# Side-chain changes in a nanobody against a Clr5 domain-containing protein

The target was a Clr5 domain-containing protein from Mycosphaerellaceae, possibly a single domain of it: MSEPKMKRHQRIVDYFEQEYGQLGSTLAGWQAFSRDVGVPEGKSITQCKKFLKAVNVNIVDFVAAKKNGTAVYQFRSRAALAEYIRGHRSKRFPLGKAKEDSFLKSLLIHLV

The starting nanobody, numbered sequentially and not by an antibody scheme, was: EVQLVESGGGLVQAGGSLRLSCVASGITGDLLNMAWYRQPPGNERDWVATIINDNTFYADSVKGRFTVSRDNAKNTLYLQMNSLEPEDTATYYCWDNIRKIWGQGTLVTVSS

Co-folded model of the target and the binder:
Amino acid sequence: MSEPKMKRHQRIVDYFEQEYGQLGSTLAGWQAFSRDVGVPEGKSITQCKKFLKAVNVNIVDFVAAKKNGTAVYQFRSRAALAEYIRGHRSKRFPLGKAKEDSFLKSLLIHLV
Amino acid sequence: EVQLVESGGGLVQAGGSLRLSCVASGITGDLLNMAWYRQPPGNERDWVATIINDNTFYADSVKGRFTVSRDNAKNTLYLQMNSLEPEDTATYYCWDNIRKIWGQGTLVTVSS
């Protein structure tokens, strides 16, 4: 993996922490994330995570859509998302890197 | 032009039932992430129910009484409302979270 791709993945982690708060520690941060992904805002962090598990979104595409002010594509199933990633290696996000961020981790659980 | 049109609202006695429909027109894809909201007279629009793929979620106030469902062949979202209470009186709105489109609303009035 080239150095630019490694820096790109770290920039995605930094983006989530900047947009939604560090450590995933605030309900307001999870509610903002929920709105951007397209799920109901939970009344607790636990409830937000529960709703987010229902969505199948590519992490790389989500960040790009947010930065461009456009809607992110939502896949009808985990299998459809996995097939998309297998066919587009640039859309893969490293598991170890995703686990460094609470918001990324909430999306990644549906990928594995 | 994509439009959402709700129907099925009306006057109903407490304890009664209604089924709301939301027909999507001018779309080229499935209704993957859809929701019902309601706006009681003089109040803000509140979340009622969401369907994302095969998952359904409900506000605490309607759990066990309301059921959201979808028929992709007819491009229609439904809300089955049972055991209606006067507090359910509101204008009910269909929301497409992917396309960011609201319907125009259908009024439900529950008399005691």

All structures and shifts in binding described here were predicted by computation, and none was measured.

## Round 1: F57->H

The interaction predicted for the F57->H variant lost much of its strength against the starting design, the first template. In CDR2, F57 had rested against target F51 and A54, whereas the histidine variant found no reliable binding position. The smaller, more polar ring probably suited this nonpolar patch poorly.

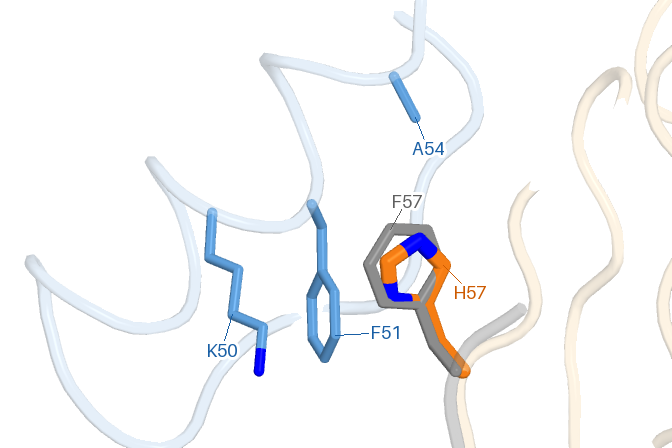
F57->H beside target K50, F51 and A54, with the old side chain gray, the new one orange and target residues blue. Dashes in these pictures mark polar contacts in a single prediction; the text goes by what most predictions agree on, which may be fewer bonds.

## Round 2: T50->D

One would expect the T50->D variant to bind far more weakly than the template. T50 in CDR2 had touched target P40, and with aspartate no dependable complex emerged. Burying a carboxylate against proline, which offers it no hydrogen bond, was a likely cost.

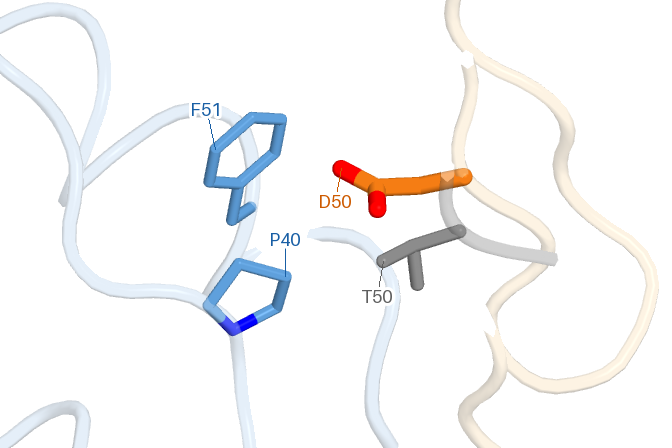
T50->D beside target P40 and F51.

## Round 3: I52->R, N55->D and K100->E

Together, I52->R, N55->D and K100->E produced much weaker predicted binding. In CDR2, I52 had lain against target V39, A54 and V55, and its neighbor N55 against target A54, while K100 in CDR3 only grazed target R35. The variant could not be placed with confidence. A charge at the nonpolar site of I52 was a plausible cause, although the three effects could not be separated.

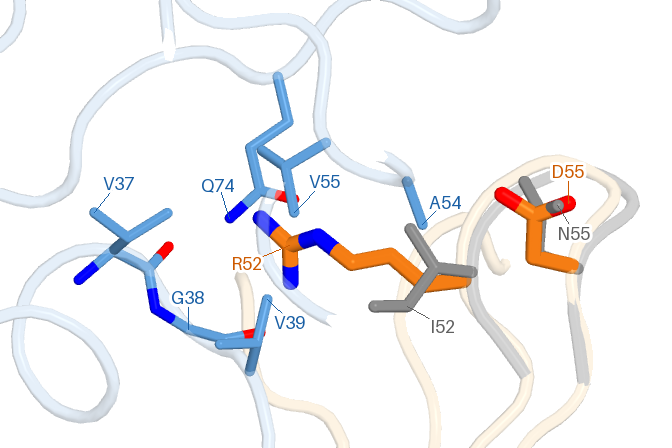
I52->R and N55->D, laid onto the template's pose, near target V39, A54 and V55.

## Round 4: N53->Q

The modelled interaction of the N53->Q variant kept about the strength of the template, which stayed in place. N53 in CDR2 had hydrogen-bonded to the backbone of target A54 and touched target R76. The longer glutamine still touched R76 but bonded to the target backbone at R76 and S77, apparently an even exchange.

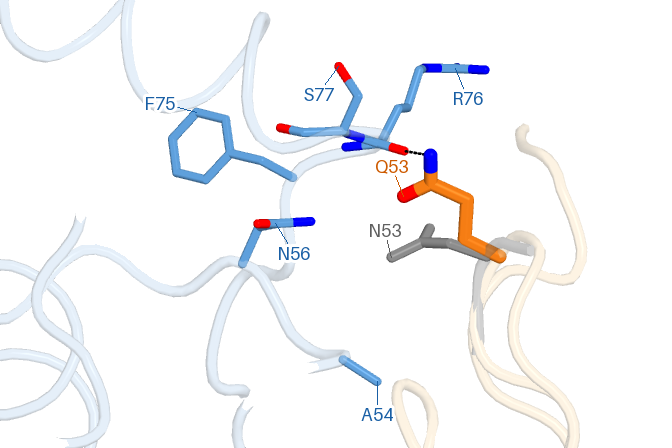
N53->Q near target A54, R76 and S77.

## Round 5: Y58->T

The Y58->T variant would be expected to bind about as tightly as the template, and it was not adopted. Neither side chain at this CDR2 position made lasting contact with the target, which probably explained why the ring was dispensable.

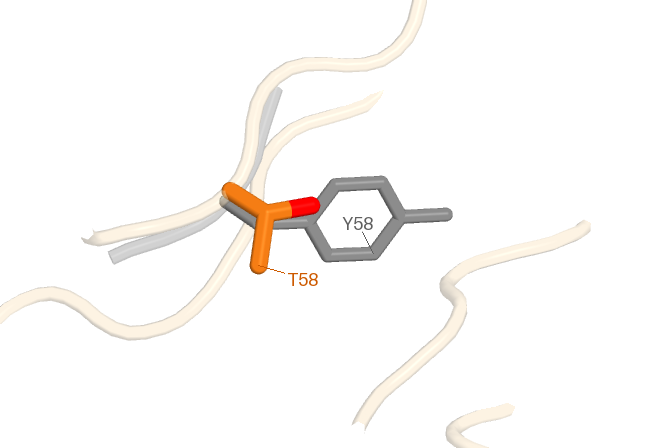
Y58->T, with no target residue near enough to be drawn.

## Round 6: N97->T

What N97->T produced was essentially unaltered predicted binding, so the template stood. N97 in CDR3 had touched target G38 and hydrogen-bonded to its backbone. Threonine gave up that bond but touched both G38 and V39 of the target, suggesting that packing could stand in for it.

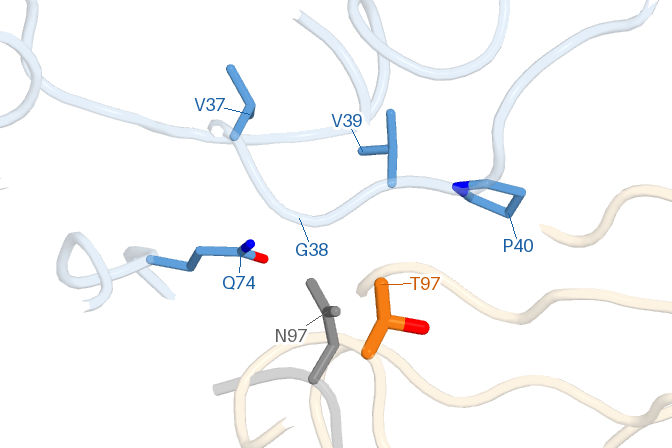
N97->T near target G38, V39 and P40.

## Round 7: N97->F

The computed interaction of the N97->F variant gained strength, and this design became the template. Phenylalanine also gave up the bond to target G38, but its ring extended across target G38, V39 and P40, and binder I52 gained a contact with target F51. A broad, flat side chain seemed to cover this loop better than asparagine or threonine had.

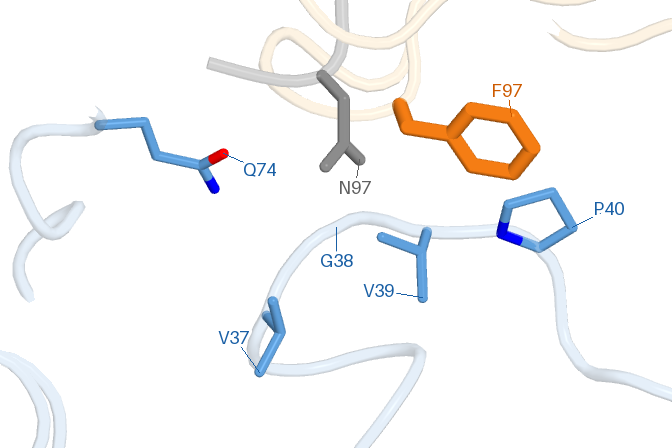
N97->F beside target G38, V39 and P40.

## Round 8: I52->Y

One would expect the I52->Y variant to bind much more weakly than the new template. Isoleucine had fitted among target V39, F51, A54 and V55, and with tyrosine no trustworthy arrangement was found. The site was probably too confined for a large ring bearing a hydroxyl.

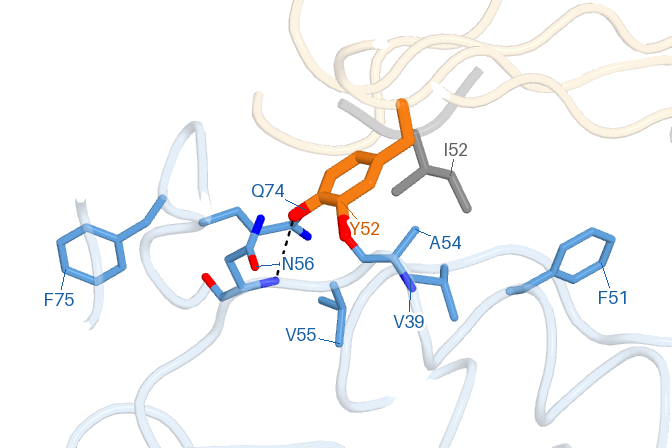
I52->Y among target V39, F51, A54 and V55.

## Round 9: L32->F, N33->G and N53->V

The combination of L32->F, N33->G and N53->V produced far weaker modelled binding. In CDR1, L32 had brushed target Q74 and R76, and N33 had hydrogen-bonded to target Q74 and the G38 backbone. Binder N53 had bonded to the backbone of target A54. The variant's position was uncertain. Losing both amide side chains may have mattered, but no single change could be blamed.

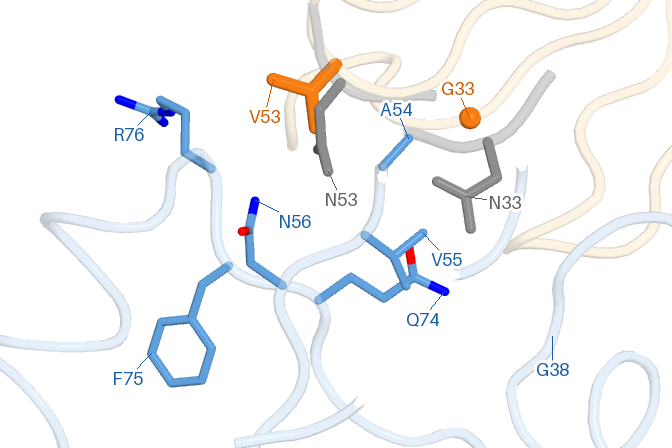
N53->V and N33->G near target G38, A54 and Q74.

## Round 10: N33->T

The predicted interaction of the N33->T variant gained strength over the template, and the change was carried forward with F97. Threonine kept the hydrogen bond to target Q74 and traded the one to target G38 for packing against V39. Binder L32 also settled against target R76. Having both a hydroxyl and a methyl group appeared to suit this border between polar and nonpolar surface.

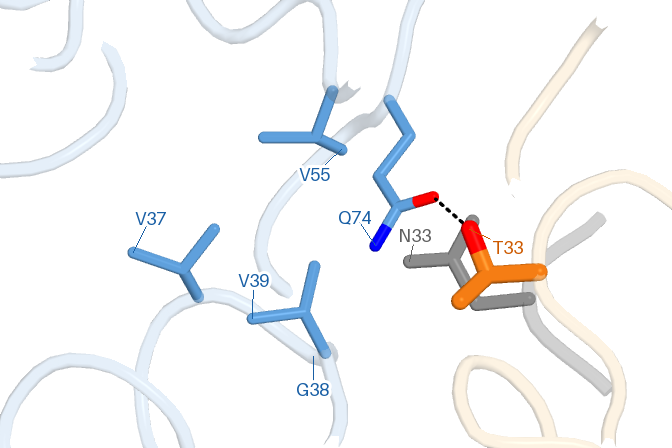
N33->T near target G38, V39 and Q74.

## Round 11: T33->P

The T33->P variant would be expected to bind far more weakly than the template. Proline touched target Q74 but lost the hydrogen bond to it and the contact with target V39, while binder L32 came away from target Q74 and R76. Proline cannot donate a hydrogen bond, and its constrained backbone may also have shifted CDR1.

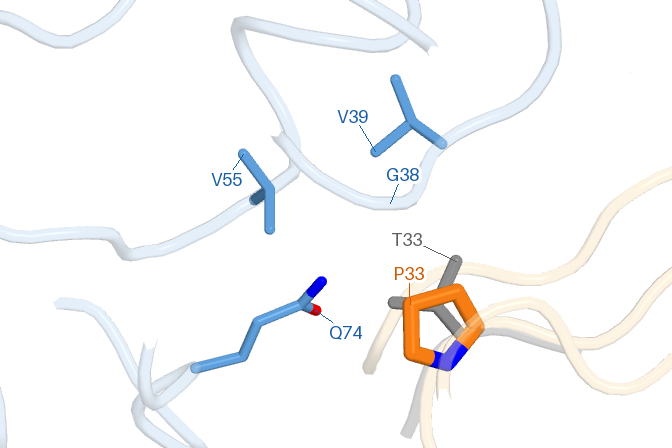
T33->P near target V39 and Q74.

## Round 12: N55->K

N55->K left computed binding about the same and was not retained. Both side chains at this CDR2 position lay against target A54. Lysine found no charged partner, so the contact seemed indifferent to the end of the side chain.

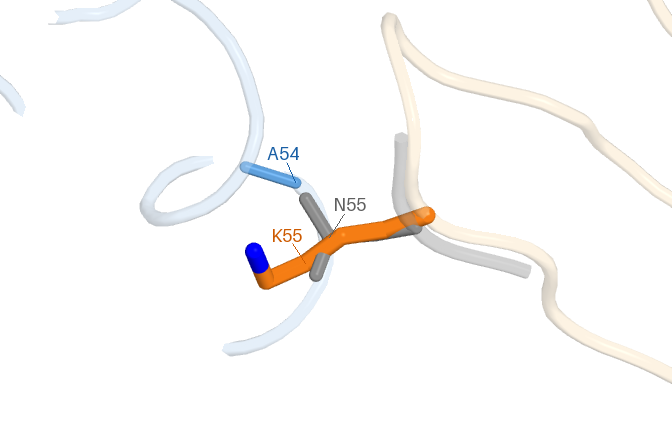
N55->K beside target A54.

## Round 13: T33->N, F97->Y and I98->L

With T33->N, F97->Y and I98->L, the modelled interaction lost strength against the template. Binder N33 kept the bond to target Q74 and regained that to the G38 backbone, at the expense of the V39 contact. In CDR3, Y97 still covered target G38, V39 and P40, and L98 touched target Q74 as isoleucine had. Undoing the favorable change of round 10 plausibly contributed, though the other two could not be cleared.

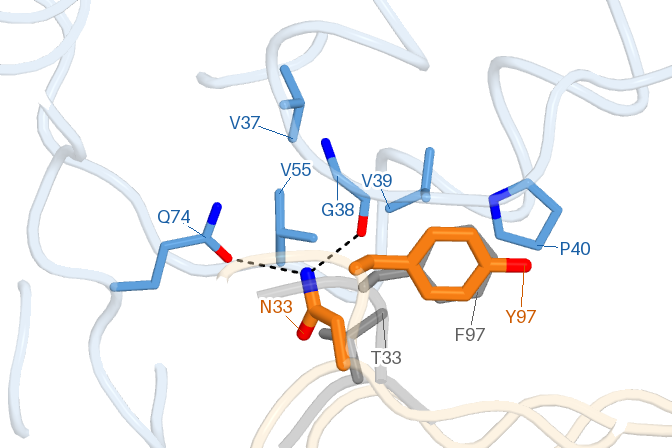
T33->N and F97->Y near target G38, V39, P40 and Q74.

## Round 14: D30->R

One would expect the D30->R variant to bind about as tightly as the template, which was kept. Either residue at this CDR1 position only skimmed target R76. The site was probably too peripheral for even a charge reversal to matter.

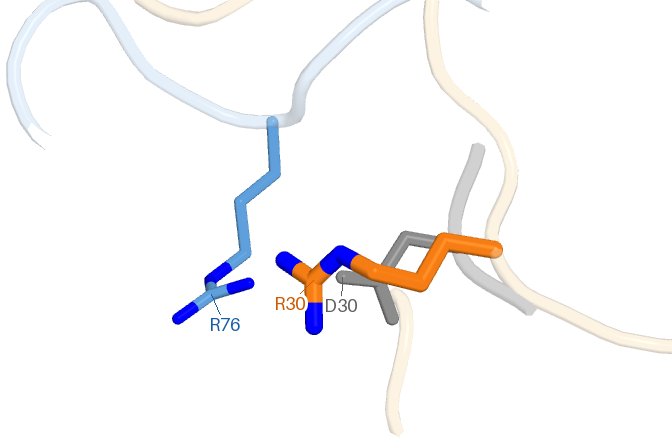
D30->R near target R76.

## Round 15: I52->V

What I52->V produced was weaker predicted binding. Valine, one carbon shorter, kept the contacts with target A54 and V55 but no longer reached V39 or F51. A new hydrogen bond from binder K100 to the backbone of target R35 evidently did not compensate. Taken with the tyrosine result, this suggested a site closely matched to isoleucine.

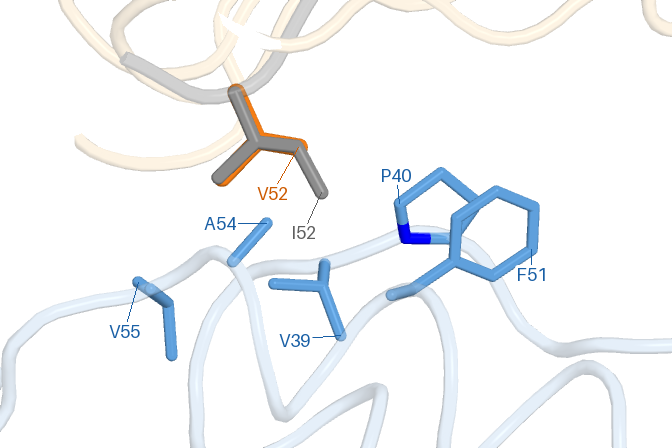
I52->V among target V39, F51, A54 and V55.

## Round 16: T33->A, N53->H and F57->S

The interaction computed for the variant with T33->A, N53->H and F57->S lost a great deal of strength. In the template, T33 had engaged target V39 and Q74, N53 the backbone of target A54, and F57 target K50, F51 and A54. No convincing complex was obtained for the variant. Removing the ring at binder position 57 may have been costly, as replacing it was in round 1, but its share remained unknown.

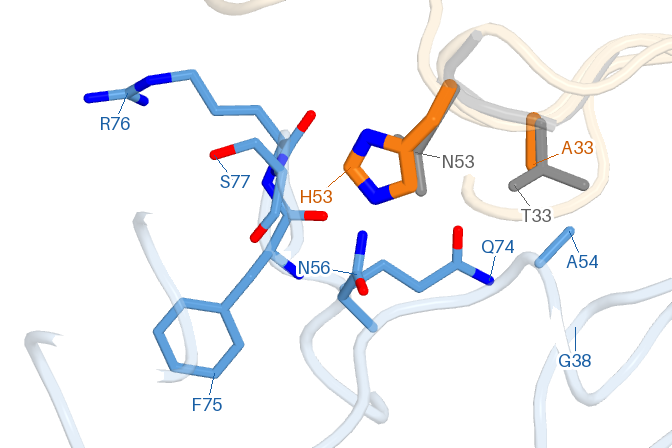
N53->H and T33->A, laid onto the template's pose, near target G38, A54, Q74 and R76.

## Round 17: T33->I, F57->Y and K100->D

A variant with T33->I, F57->Y and K100->D would be expected to bind more weakly than the template. Binder I33 touched target P40 in place of V39 and Q74, binder Y57 retained only target F51, and D100 lost the faint contact with target R35. Binder I52 moved from target V39 to P40, while binder W47 and T50 parted from target F51 and P40, respectively. The nonpolar core seemed to have slipped, through no one identifiable change.

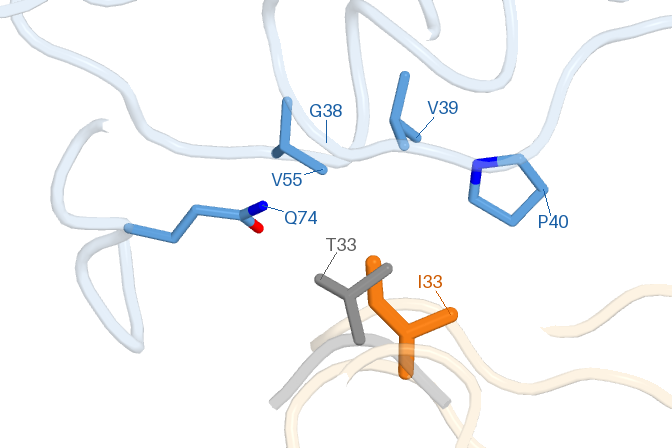
T33->I near target V39, P40 and Q74.

## Round 18: F57->L

F57->L produced much weaker predicted binding. Leucine still touched target K50 and F51 but no longer met A54. That modest difference hardly explained so large a drop, and the flat shape of phenylalanine may have mattered as well as its nonpolar character.

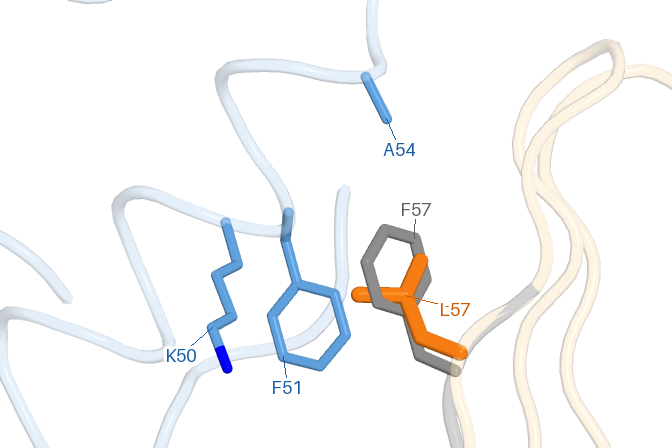
F57->L beside target K50, F51 and A54.

## Round 19: D30->R, T50->P and F97->Y

The predicted interaction of the variant with D30->R, T50->P and F97->Y gained strength over the template, and all three changes were kept. Their own partners stayed the same: R30 skimmed target R76, P50 lay against target P40, and Y97 covered target G38, V39 and P40. The new contacts came from the binder's framework, where D46 formed a salt bridge with target K43, and W47 touched that lysine and hydrogen-bonded to the backbone of target E41. Binder L32 lost its contact with target Q74.

D30->R alone had been neutral, but neither of the others was tested singly. The set may have adjusted how the nanobody sat, bringing its framework closer to the target loop.

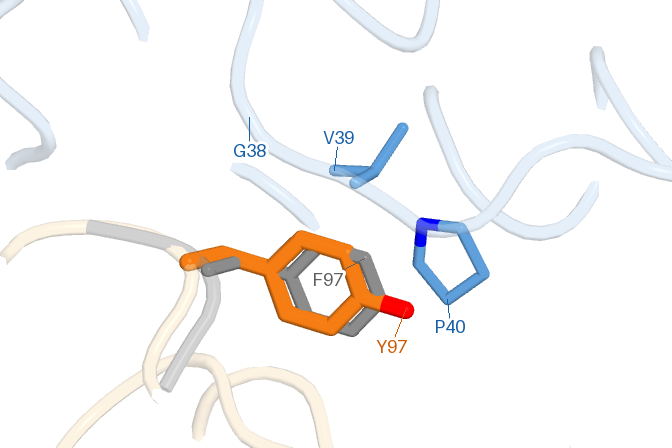
F97->Y beside target G38, V39 and P40.

## The resulting design

The best design overall was that of round 19: EVQLVESGGGLVQAGGSLRLSCVASGITGRLLTMAWYRQPPGNERDWVAPIINDNTFYADSVKGRFTVSRDNAKNTLYLQMNSLEPEDTATYYCWDYIRKIWGQGTLVTVSS

It carried D30->R, N33->T, T50->P and N97->Y, the last by way of phenylalanine. Its interface was modelled with confidence, and its predicted binding was far stronger than that of the starting nanobody.

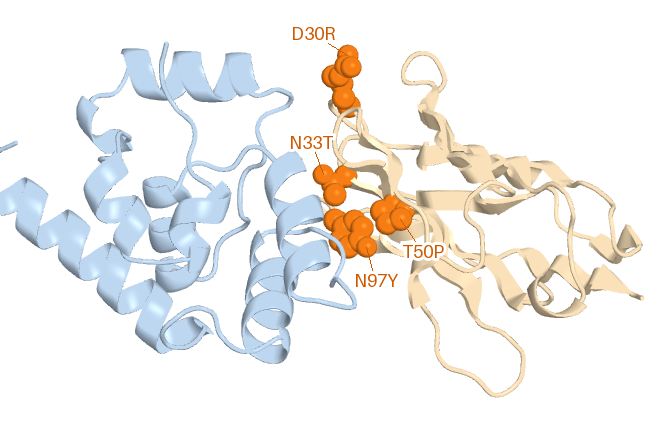
The whole final complex, with the target pale blue, the binder pale orange and the side chains that differ from the start as orange spheres.

## What this target wants from a binder

The predictions favored close nonpolar packing on two neighboring parts of the target, the G38 to P40 loop and the patch around F51, A54 and V55. Binder I52 bridged them, and both a smaller and a larger side chain fared worse. Binder position 57 did best with phenylalanine, for which histidine and leucine were poor substitutes. An aromatic ring at binder position 97 covered the loop, and threonine at 33 joined packing on target V39 to a hydrogen bond with target Q74. Binder position 50 took a compact, uncharged residue against target P40.

Around this core, the best model used framework D46 and W47 to engage target K43, W47 also to reach the E41 backbone, and binder N53 to bond to the backbone of target A54. The single changes tried at binder positions 30, 53, 55 and 58 made little difference. The predictions argued against charge at binder position 50 and probably 52, against proline at 33, and against altering the size or shape of I52 and F57.